# Fitting a minibinder to a DNA repair methyltransferase

How can a small protein grip a surface where oily side chains lie among acidic and basic ones? Burying nonpolar surface is favorable, but polar groups covered along the way lose their water and need new partners. This site on methylated-DNA--[protein]-cysteine S-methyltransferase from Cytophagaceae poses that problem across several helices and loops.

Target sequence: MFFYHSPIGFLQVGLSDKGLTSLQFVEQGGNDVLADELKGMQEEVVRNLDAYFEKPNWKWTCPVDFSTATSFQKKVWSALLEIPVGEVMSYQQIAELIEQPKAAQAVGNANAQNPVLLLVPCHRVIGSDGSLVGYRGELWRKEWLLKHEGYRGLSQQLNLF

Starting binder: SPFDPGSKAYERLMLSLRLNYRILKIRERYRAIFGDDEDDEDLQELQEILEAIKEAILDEFDQ

Predicted complex (target, then binder):
Amino acid sequence: MFFYHSPIGFLQVGLSDKGLTSLQFVEQGGNDVLADELKGMQEEVVRNLDAYFEKPNWKWTCPVDFSTATSFQKKVWSALLEIPVGEVMSYQQIAELIEQPKAAQAVGNANAQNPVLLLVPCHRVIGSDGSLVGYRGELWRKEWLLKHEGYRGLSQQLNLF
Amino acid sequence: SPFDPGSKAYERLMLSLRLNYRILKIRERYRAIFGDDEDDEDLQELQEILEAIKEAILDEFDQ
């Protein structure tokens, strides 16, 4: 694993020979511990993170290793990949996308278990009422990411006071 | 079906999800123009047409 210093805190990055296994916010950075054969993939992940934080409409080129995920988790996380930068969907809309319209709560649980933040964009899923609900990286980071991506719905509440 | 990147099964899943996303967006646009009437027969017919198009696209992919 290795660490990346983002504008919104440290990211801990996990890799396998198949791709990203984790991308999660952590309280502190640390020393990189990575097999030599994974250093090419590390460089690719760093390039993608640099590009995303500079210009969020960057198309991710890093593979993700979903090998430990359940079938339902894979459906949900794959559906998240269809949400474009600058857009959001509700938990109910994701449930409809995966053809399980009664599963909105289970979609929320799968989002909370997302091991690869940013690339698998669970931050783009919000409540039907526009509330942020939850985020594994904390709600202030979810808000930051949505603003960074150009989503405009958050600032309407601040403008109404 | 396996969820391996590059497999035909995974490519079919991603195609189906993309088509479902487009159908959802078309419905949202329709409702924004014409309103949220559950008994709207034109919206029901539009949904049926879009689902038939999706089925045809997936059938072509399966060949």
């Amino acid at each position: 694993m290795f660490f990346y210093h983002s504008p919104i805190g440290f990211l801990q990055v996990g890799l396998s020979d198949k791709g990203l296994t984790s991308l999660q916010f952590v309280e502190q950075g640390g020393n990189d511990v990575l097999a030599d054969e994974l250093k090419g993939m590390q460089e690719e992940v760093v390039r993608n993170l640099d590009a995303y934080f500079e210009k969020p409409n960057w198309k991710w080129t890093c593979p993700v290793d979903f090998s430990t995920a359940t079938s339902f988790q894979k459906k949900v996380w794959s559906a998240l990949l269809e949400i474009p930068v600058g857009e959001v969907m509700s938990y109910q809309q994701i449930a409809e996308l995966i053809e399980q319209p009664k599963a909105a709560q289970a979609v929320g649980n799968a989002n909370a278990q997302n091991p690869v933040l940013l690339l698998v964009p669970c931050h783009r899923v919000i409540g039907s009422d526009g509330s942020l609900v939850g985020y594994r990286g904390e709600l202030w980071r979810k808000e930051w990411l949505l603003k960074h991506e150009g989503y405009r719905g958050l600032s309407q509440q601040l403008n109404l006071f | 079906s396996p969820f391996d990147p590059g497999s035909k099964a995974y490519e079919r899943l991603m195609l189906s999800l993309r088509l479902n996303y487009r159908i959802l967006k078309i419905r949202e646009r329709y409702r924004a123009i014409f309103g949220d009437d559950e008994d709207d027969e034109d919206l029901q017919e539009l949904q049926e047409i879009l689902e038939a198009i999706k089925e045809a696209i997936l059938d072509e992919f399966d060949q």

All structures and binding outcomes here are computer predictions, with nothing measured in an assay.

Each mutant is made from the best design so far and compared with it. Mutations are always in the binder, which has 63 residues; every residue named with a higher number belongs to the target.

## Alanine in place of Arg27, histidine in place of Lys54

Problem: Does the Ala27/His54 mutant gain or lose predicted affinity?

Solution: It loses a great deal. Arg27, on the binder's first helix, forms a salt bridge with target Glu96, and Lys54, on the second, forms one with Glu99. Alanine is uncharged and histidine mostly so, and the mutant has no reliable docked position. Losing these charge pairs is a likely cause, though their shares cannot be separated.

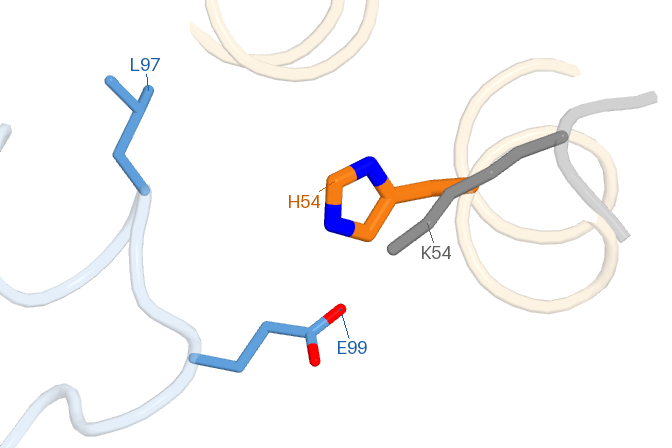
Histidine in place of Lys54, overlaid on the earlier pose near Leu97 and Glu99, with the old side chain gray, the new orange and target residues blue. Each close-up shows one of several predicted models, with close polar atoms joined by dashes; some don't hold up in repeat predictions, and the text doesn't count them.

## Isoleucine in place of Phe3, phenylalanine in place of Tyr10, valine in place of Tyr21

Problem: Is the Ile3/Phe10/Val21 mutant predicted to be a stronger binder?

Solution: No, about equivalent, so it is not kept. In the binder's opening loop, Phe3 lies against target Ser71, Lys74 and Lys75, whereas Ile3 meets Phe66, Trp77 and Leu81. Position 10 only grazes the target either way. Val21 gives up tyrosine's Glu87 hydrogen bond and Pro84 contact, keeps Met89 and adds Leu97. Binder Pro2 also gains a backbone hydrogen bond to Val64, so gains may offset losses.

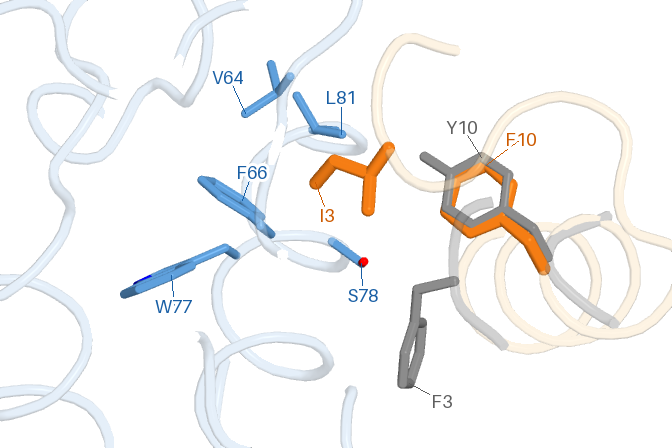
Isoleucine in place of Phe3 and phenylalanine in place of Tyr10 near Val64, Phe66, Trp77, Ser78 and Leu81, with the old binder overlaid on the new pose.

## Leucine in place of Tyr10, phenylalanine in place of Leu24, aspartate in place of Glu28

Problem: Before ordering the Leu10/Phe24/Asp28 mutant, should we expect better or worse binding?

Solution: Worse; predicted binding drops and the pose becomes uncertain. On the first helix, Tyr10 brushes target Ser78 and Leu81, Leu24 rests on Met89, and Glu28 hydrogen-bonds to Gln93. A ring at position 24 might crowd the interface, but no single mutation can be blamed.

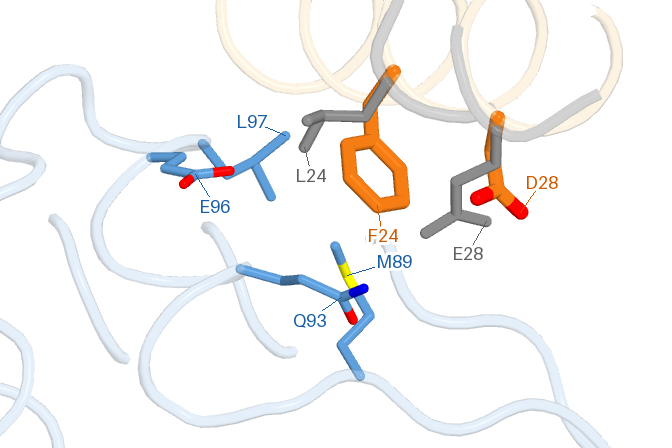
Phenylalanine in place of Leu24 and aspartate in place of Glu28, near Met89, Gln93, Glu96 and Leu97.

## Leucine in place of Tyr21

Problem: Is the Leu21 mutant worth making?

Solution: Probably not; binding is predicted to fall sharply, with no dependable pose. Tyrosine's ring covers target Pro84 and Met89 while its hydroxyl bonds to Glu87. Leucine offers neither ring nor hydroxyl. Valine also lacks both, yet was tolerated, perhaps through its different shape or its accompanying mutations.

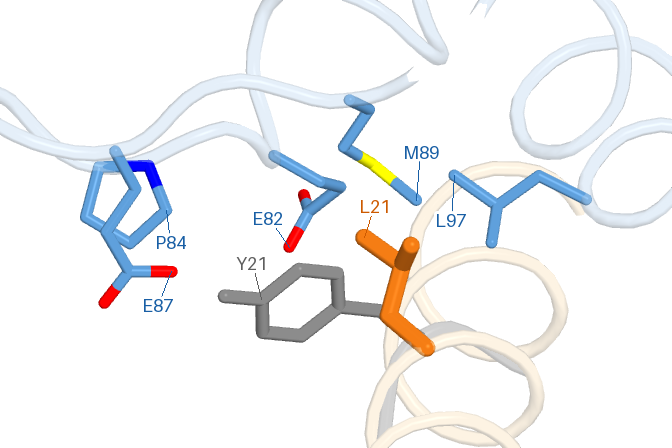
Leucine in place of Tyr21, overlaid on the earlier pose near Pro84, Glu87 and Met89.

## Alanine in place of Leu13

Problem: In which direction does predicted binding move for the Ala13 mutant?

Solution: Steeply downward, and the binder finds no clear placement. Leu13, on the first helix, only skims target Lys75 and Ser78, so its contacts do not explain the loss. It may help hold the binder in shape.

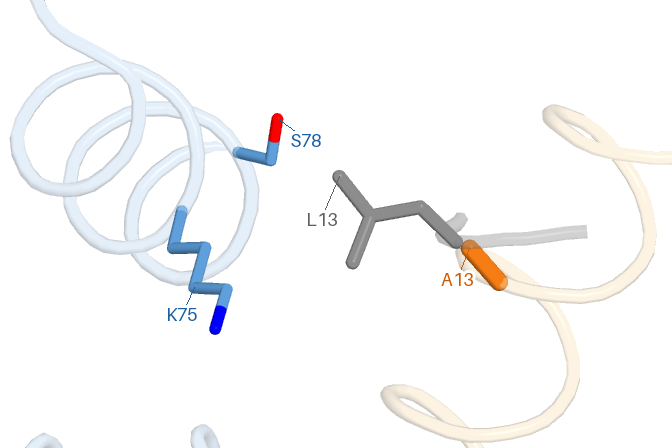
Alanine in place of Leu13, near Lys75 and Ser78.

## Threonine in place of Ser16, isoleucine in place of Leu17

Problem: Does the Thr16/Ile17 mutant gain or lose predicted affinity?

Solution: It gains, and becomes the best design so far. Ser16 hardly reaches target Glu99, while threonine, one methyl larger, rests against it. Ile17 keeps leucine's contacts with Ser78 and Ala79 and trades Ile98 for Glu82. Binder Phe3 slips off Lys75. The two branched side chains may fit the middle of the first helix more snugly to the target, but neither is tested alone.

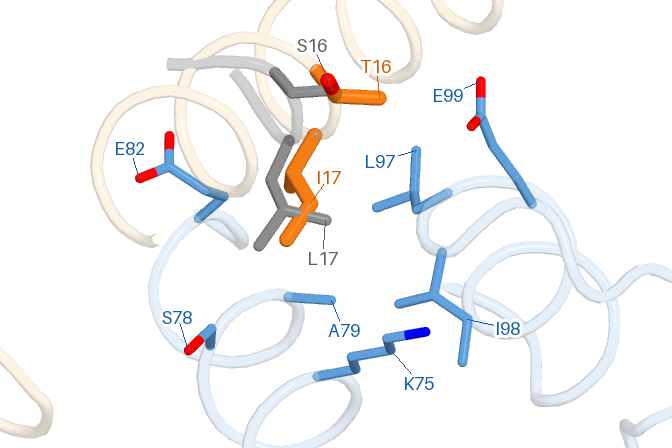
Threonine in place of Ser16 and isoleucine in place of Leu17, near Ser78, Ala79, Glu82, Ile98 and Glu99.

## Proline in place of Glu38, alanine in place of Glu45

Problem: Is the Pro38/Ala45 mutant predicted to be a stronger binder?

Solution: Yes, stronger, and both mutations carry forward. Neither position touches the target steadily, before or after, so any explanation is indirect. Proline may stiffen the loop between the helices, alanine may stabilize the second helix, and shedding two negative charges may suit an acidic site.

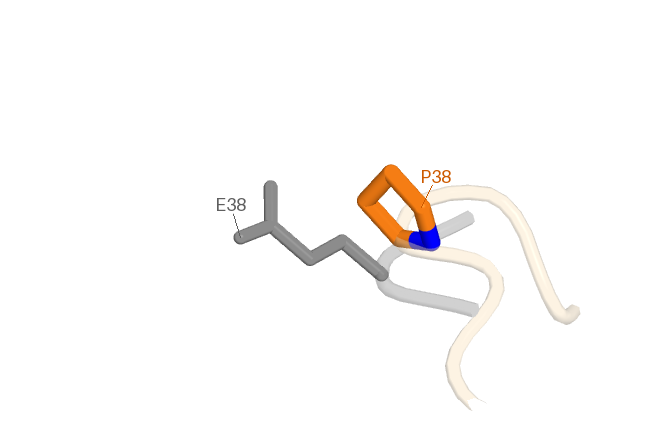
Proline in place of Glu38, with no target residue close enough to draw.

## Alanine in place of Phe3, glutamate in place of Lys25

Problem: Should we expect the Ala3/Glu25 mutant to bind better or worse?

Solution: Much worse, with no trustworthy pose predicted. Alanine removes the ring that lies on target Ser71 and Lys74. Glutamate replaces the first helix's salt bridge to Glu87 with a charge that should repel it. Either could be responsible.

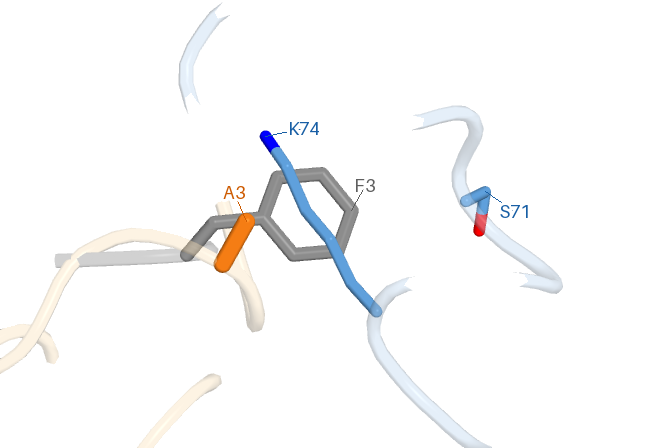
Alanine in place of Phe3, overlaid on the earlier pose near Ser71 and Lys74.

## Isoleucine in place of Leu24

Problem: Is the Ile24 mutant worth making?

Solution: Probably not in this design; a large fall in binding is predicted, and docking is uncertain. Leu24 sits against target Met89 and Gln93. Isoleucine is the same size but branches nearer the backbone, and the contacts do not reveal why that matters so much here.

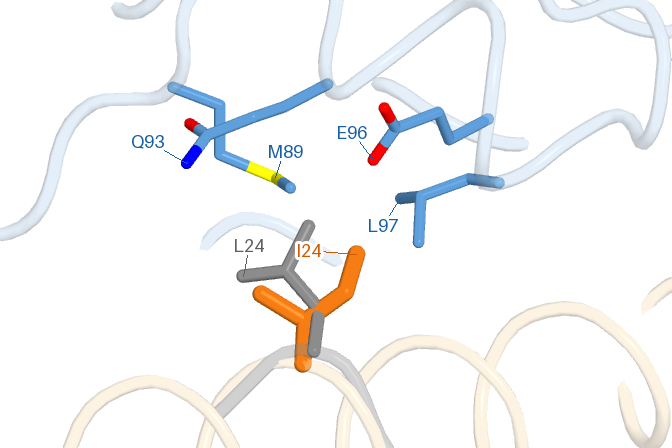
Isoleucine in place of Leu24, overlaid on the earlier pose near Met89, Gln93, Glu96 and Leu97.

## Asparagine in place of Phe3, glutamate in place of Tyr21

Problem: In which direction does predicted binding move for the Asn3/Glu21 mutant?

Solution: Far downward, leaving no settled pose. Both rings give way to polar groups. Asparagine is a poor substitute for Phe3 against target Ser71 and Lys74, and glutamate puts an acid where tyrosine bonds to Glu87 and covers Met89. Lost packing and repulsion may both contribute.

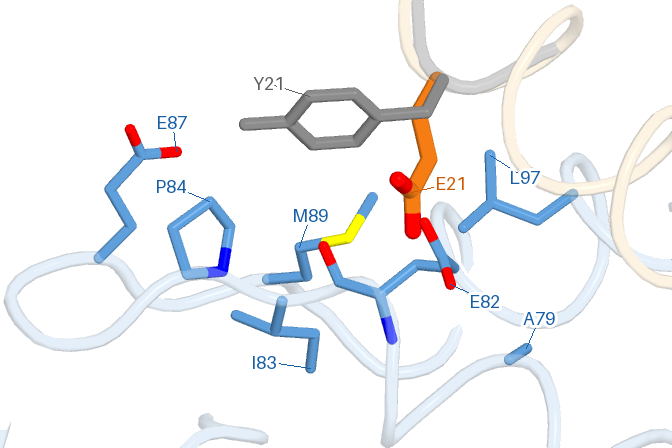
Glutamate in place of Tyr21, overlaid on the earlier pose near Glu82, Pro84, Glu87 and Met89.

## Glutamine in place of Met14, histidine in place of Thr16

Problem: Does the Gln14/His16 mutant gain or lose predicted affinity?

Solution: It loses affinity. Met14, on the first helix, packs against target Ser78 and Glu82, and Thr16 against Glu99. Their replacements hydrogen-bond to Ser78 and Glu99 instead, and binder Glu51 now lies near the like-charged Glu99. Hydrogen bonds must compete with water and may not repay the lost packing.

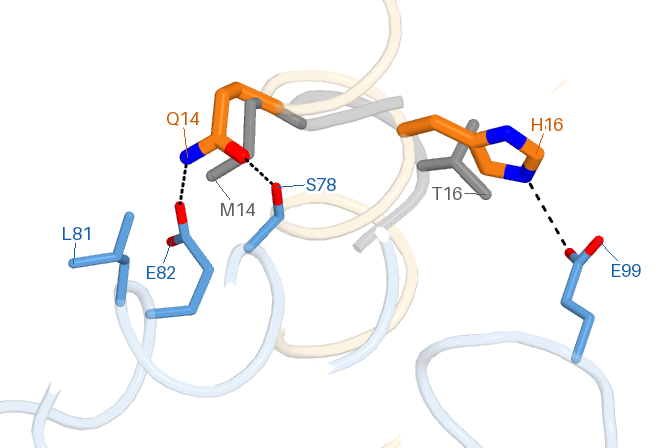
Glutamine in place of Met14 and histidine in place of Thr16, near Ser78, Leu81, Glu82 and Glu99.

## Tryptophan in place of Tyr10, glycine in place of Ile17

Problem: Is the Trp10/Gly17 mutant predicted to be a stronger binder?

Solution: No, far weaker, and its placement is unreliable. Tryptophan adds bulk at the interface's edge. Glycine removes the side chain touching target Ser78, Ala79, Glu82 and Leu97, and tends to loosen helices. It is the likelier cause, though this pair cannot prove it.

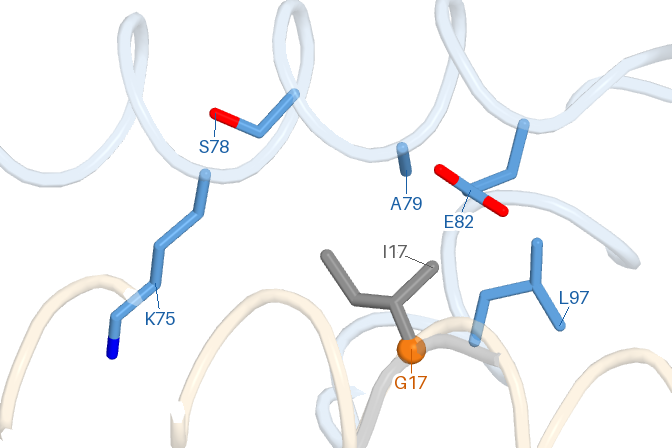
Glycine in place of Ile17, overlaid on the earlier pose near Ser78, Ala79, Glu82 and Leu97.

## Asparagine in place of Arg18

Problem: Should we expect the Asn18 mutant to bind better or worse?

Solution: Neither; the prediction is about the same, and arginine stays. On the first helix, packing and a salt bridge with target Glu82 give way to a hydrogen bond with the same residue. A neutral partner apparently suffices for this acid.

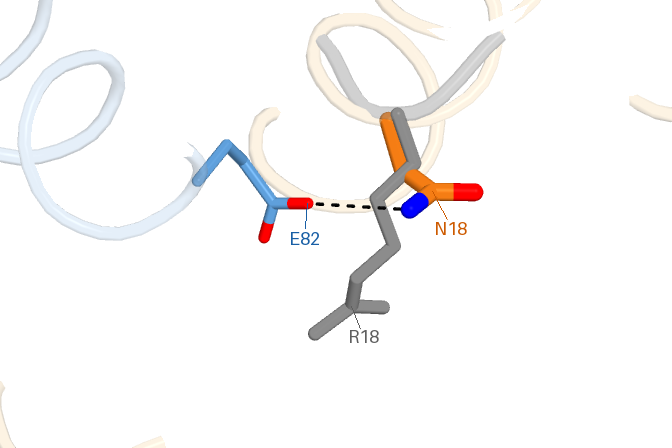
Asparagine in place of Arg18, beside Glu82.

## Glutamate in place of Ala9, aspartate in place of Glu28, phenylalanine in place of Arg31

Problem: Is the Glu9/Asp28/Phe31 mutant worth making?

Solution: Probably, yes. A gain in binding is predicted, and all three mutations are kept. The contacts do not account for it: positions 9 and 31 on the first helix never touch the target steadily, and the shorter Asp28 loses the hydrogen bond to Gln93, merely brushing it and Leu158.

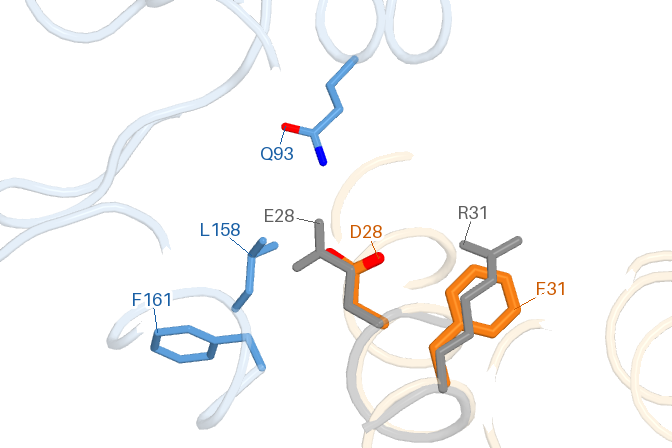
Aspartate in place of Glu28 and phenylalanine in place of Arg31, near Gln93, Leu158 and Phe161.

## Tyrosine in place of Phe3, histidine in place of Leu24

Problem: In which direction does predicted binding move for the Tyr3/His24 mutant?

Solution: Sharply downward. The ring at position 3 shifts from target Lys74 to Phe66. His24 still meets Met89 and Gln93, but binder Arg27 loses its salt bridge to Glu96. Both mutations add polarity against oily surface, which may compound that loss.

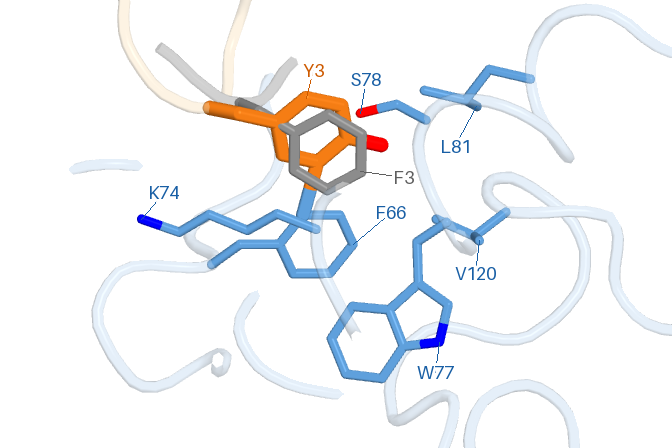
Tyrosine in place of Phe3, near Phe66, Lys74, Trp77 and Leu81.

## Alanine in place of Asn20

Problem: Does the Ala20 mutant gain or lose predicted affinity?

Solution: It loses heavily, and no longer docks convincingly. Asn20, midway along the first helix, lies against target Leu97 and hydrogen-bonds to its backbone. Such a bond demands precise geometry and probably helps position the helix. Alanine's methyl cannot make it.

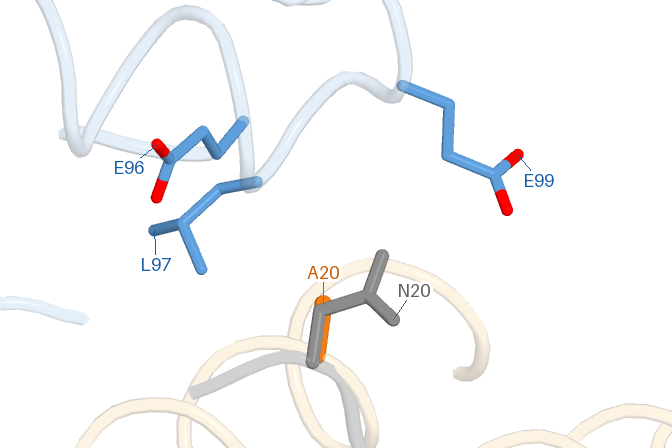
Alanine in place of Asn20, near Glu96, Leu97 and Glu99.

## Alanine in place of Ile17

Problem: Is the Ala17 mutant predicted to be a stronger binder?

Solution: No, much weaker, with no firm pose. Alanine suits helices well, so the likely trouble is the gap left among target Ser78, Ala79, Glu82 and Leu97. The glycine mutant fits the same reading: this position seems to need bulk.

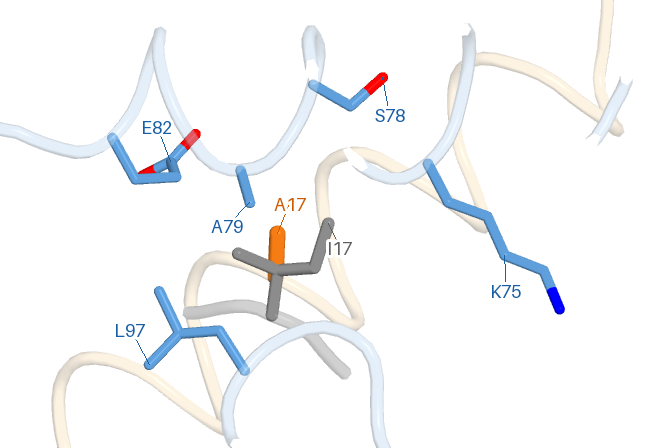
Alanine in place of Ile17, near Ser78, Ala79, Glu82 and Leu97.

## Isoleucine in place of Leu24, in the current design

Problem: Should we expect the Ile24 mutant to bind better or worse on this background?

Solution: Better; predicted binding improves, and the mutation is kept. Isoleucine retains target Met89 and Gln93 and adds Leu97, while binder Asp28 gains a hydrogen bond to Gln93. The same mutation fared far worse before Glu9, Asp28 and Phe31 arrived, so its value appears to depend on the surrounding sequence.

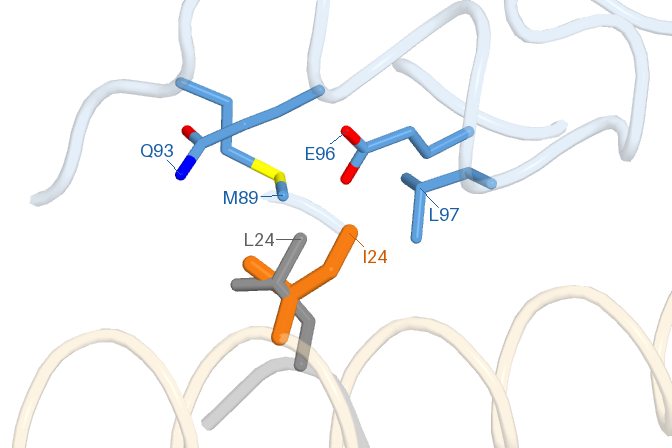
Isoleucine in place of Leu24, near Met89, Gln93, Glu96 and Leu97.

## Serine in place of Ile24

Problem: Is the Ser24 mutant worth making?

Solution: Probably not; binding is predicted to fall. Small, polar serine scarcely reaches target Met89 and leaves Gln93 and Leu97. The binder's Arg27 salt bridge and Asp28 hydrogen bond also disappear, suggesting that packing here supports nearby polar contacts.

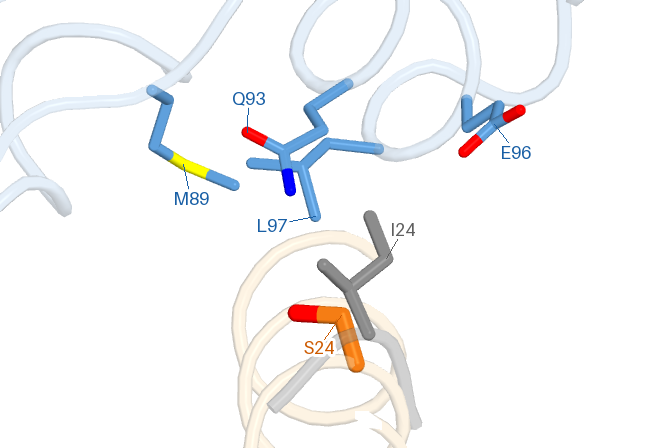
Serine in place of Ile24, near Met89, Gln93, Glu96 and Leu97.

## What this target wants from a binder

The best design overall carries Glu9, Thr16, Ile17, Ile24, Asp28, Phe31, Pro38 and Ala45. It has a confidently modelled interface and is predicted to bind far better than the starting binder.

Final binder: SPFDPGSKEYERLMLTIRLNYRIIKIRDRYFAIFGDDPDDEDLQALQEILEAIKEAILDEFDQ

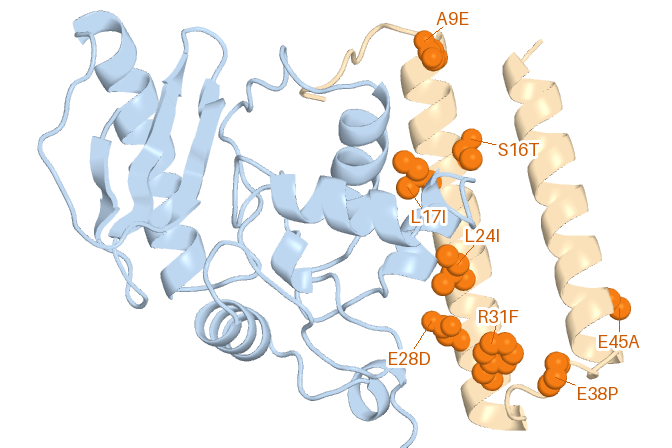
The final complex, with the target pale blue, the binder pale orange and side chains that differ from the start as orange spheres.

The first helix carries most of the interface. The predictions favor a bulky aliphatic residue at position 17 against target Ser78, Ala79 and Leu97, and another at 24 against Met89, where the choice between leucine and isoleucine depends on context. They favor Asn20, which finally bonds to the backbone of Glu96 and Leu97, Tyr21 bridging Met89 and Glu87, and Leu13 beside Lys75. In the loop, a nonpolar residue at position 3 suits the patch formed by Phe66, Trp77 and Leu81.

Around this core, the predictions favor keeping Lys25, Arg27 and Lys54 opposite target Glu87, Glu96 and Glu99, although these are tested only in combinations. Position 18 tolerates a neutral hydrogen-bond donor.

The changes to avoid, by these predictions, are shrinking positions 13, 17, 20 or 24 and putting leucine at 21. On less direct evidence, they also include placing acids opposite Glu87 and trading nonpolar packing for polar groups.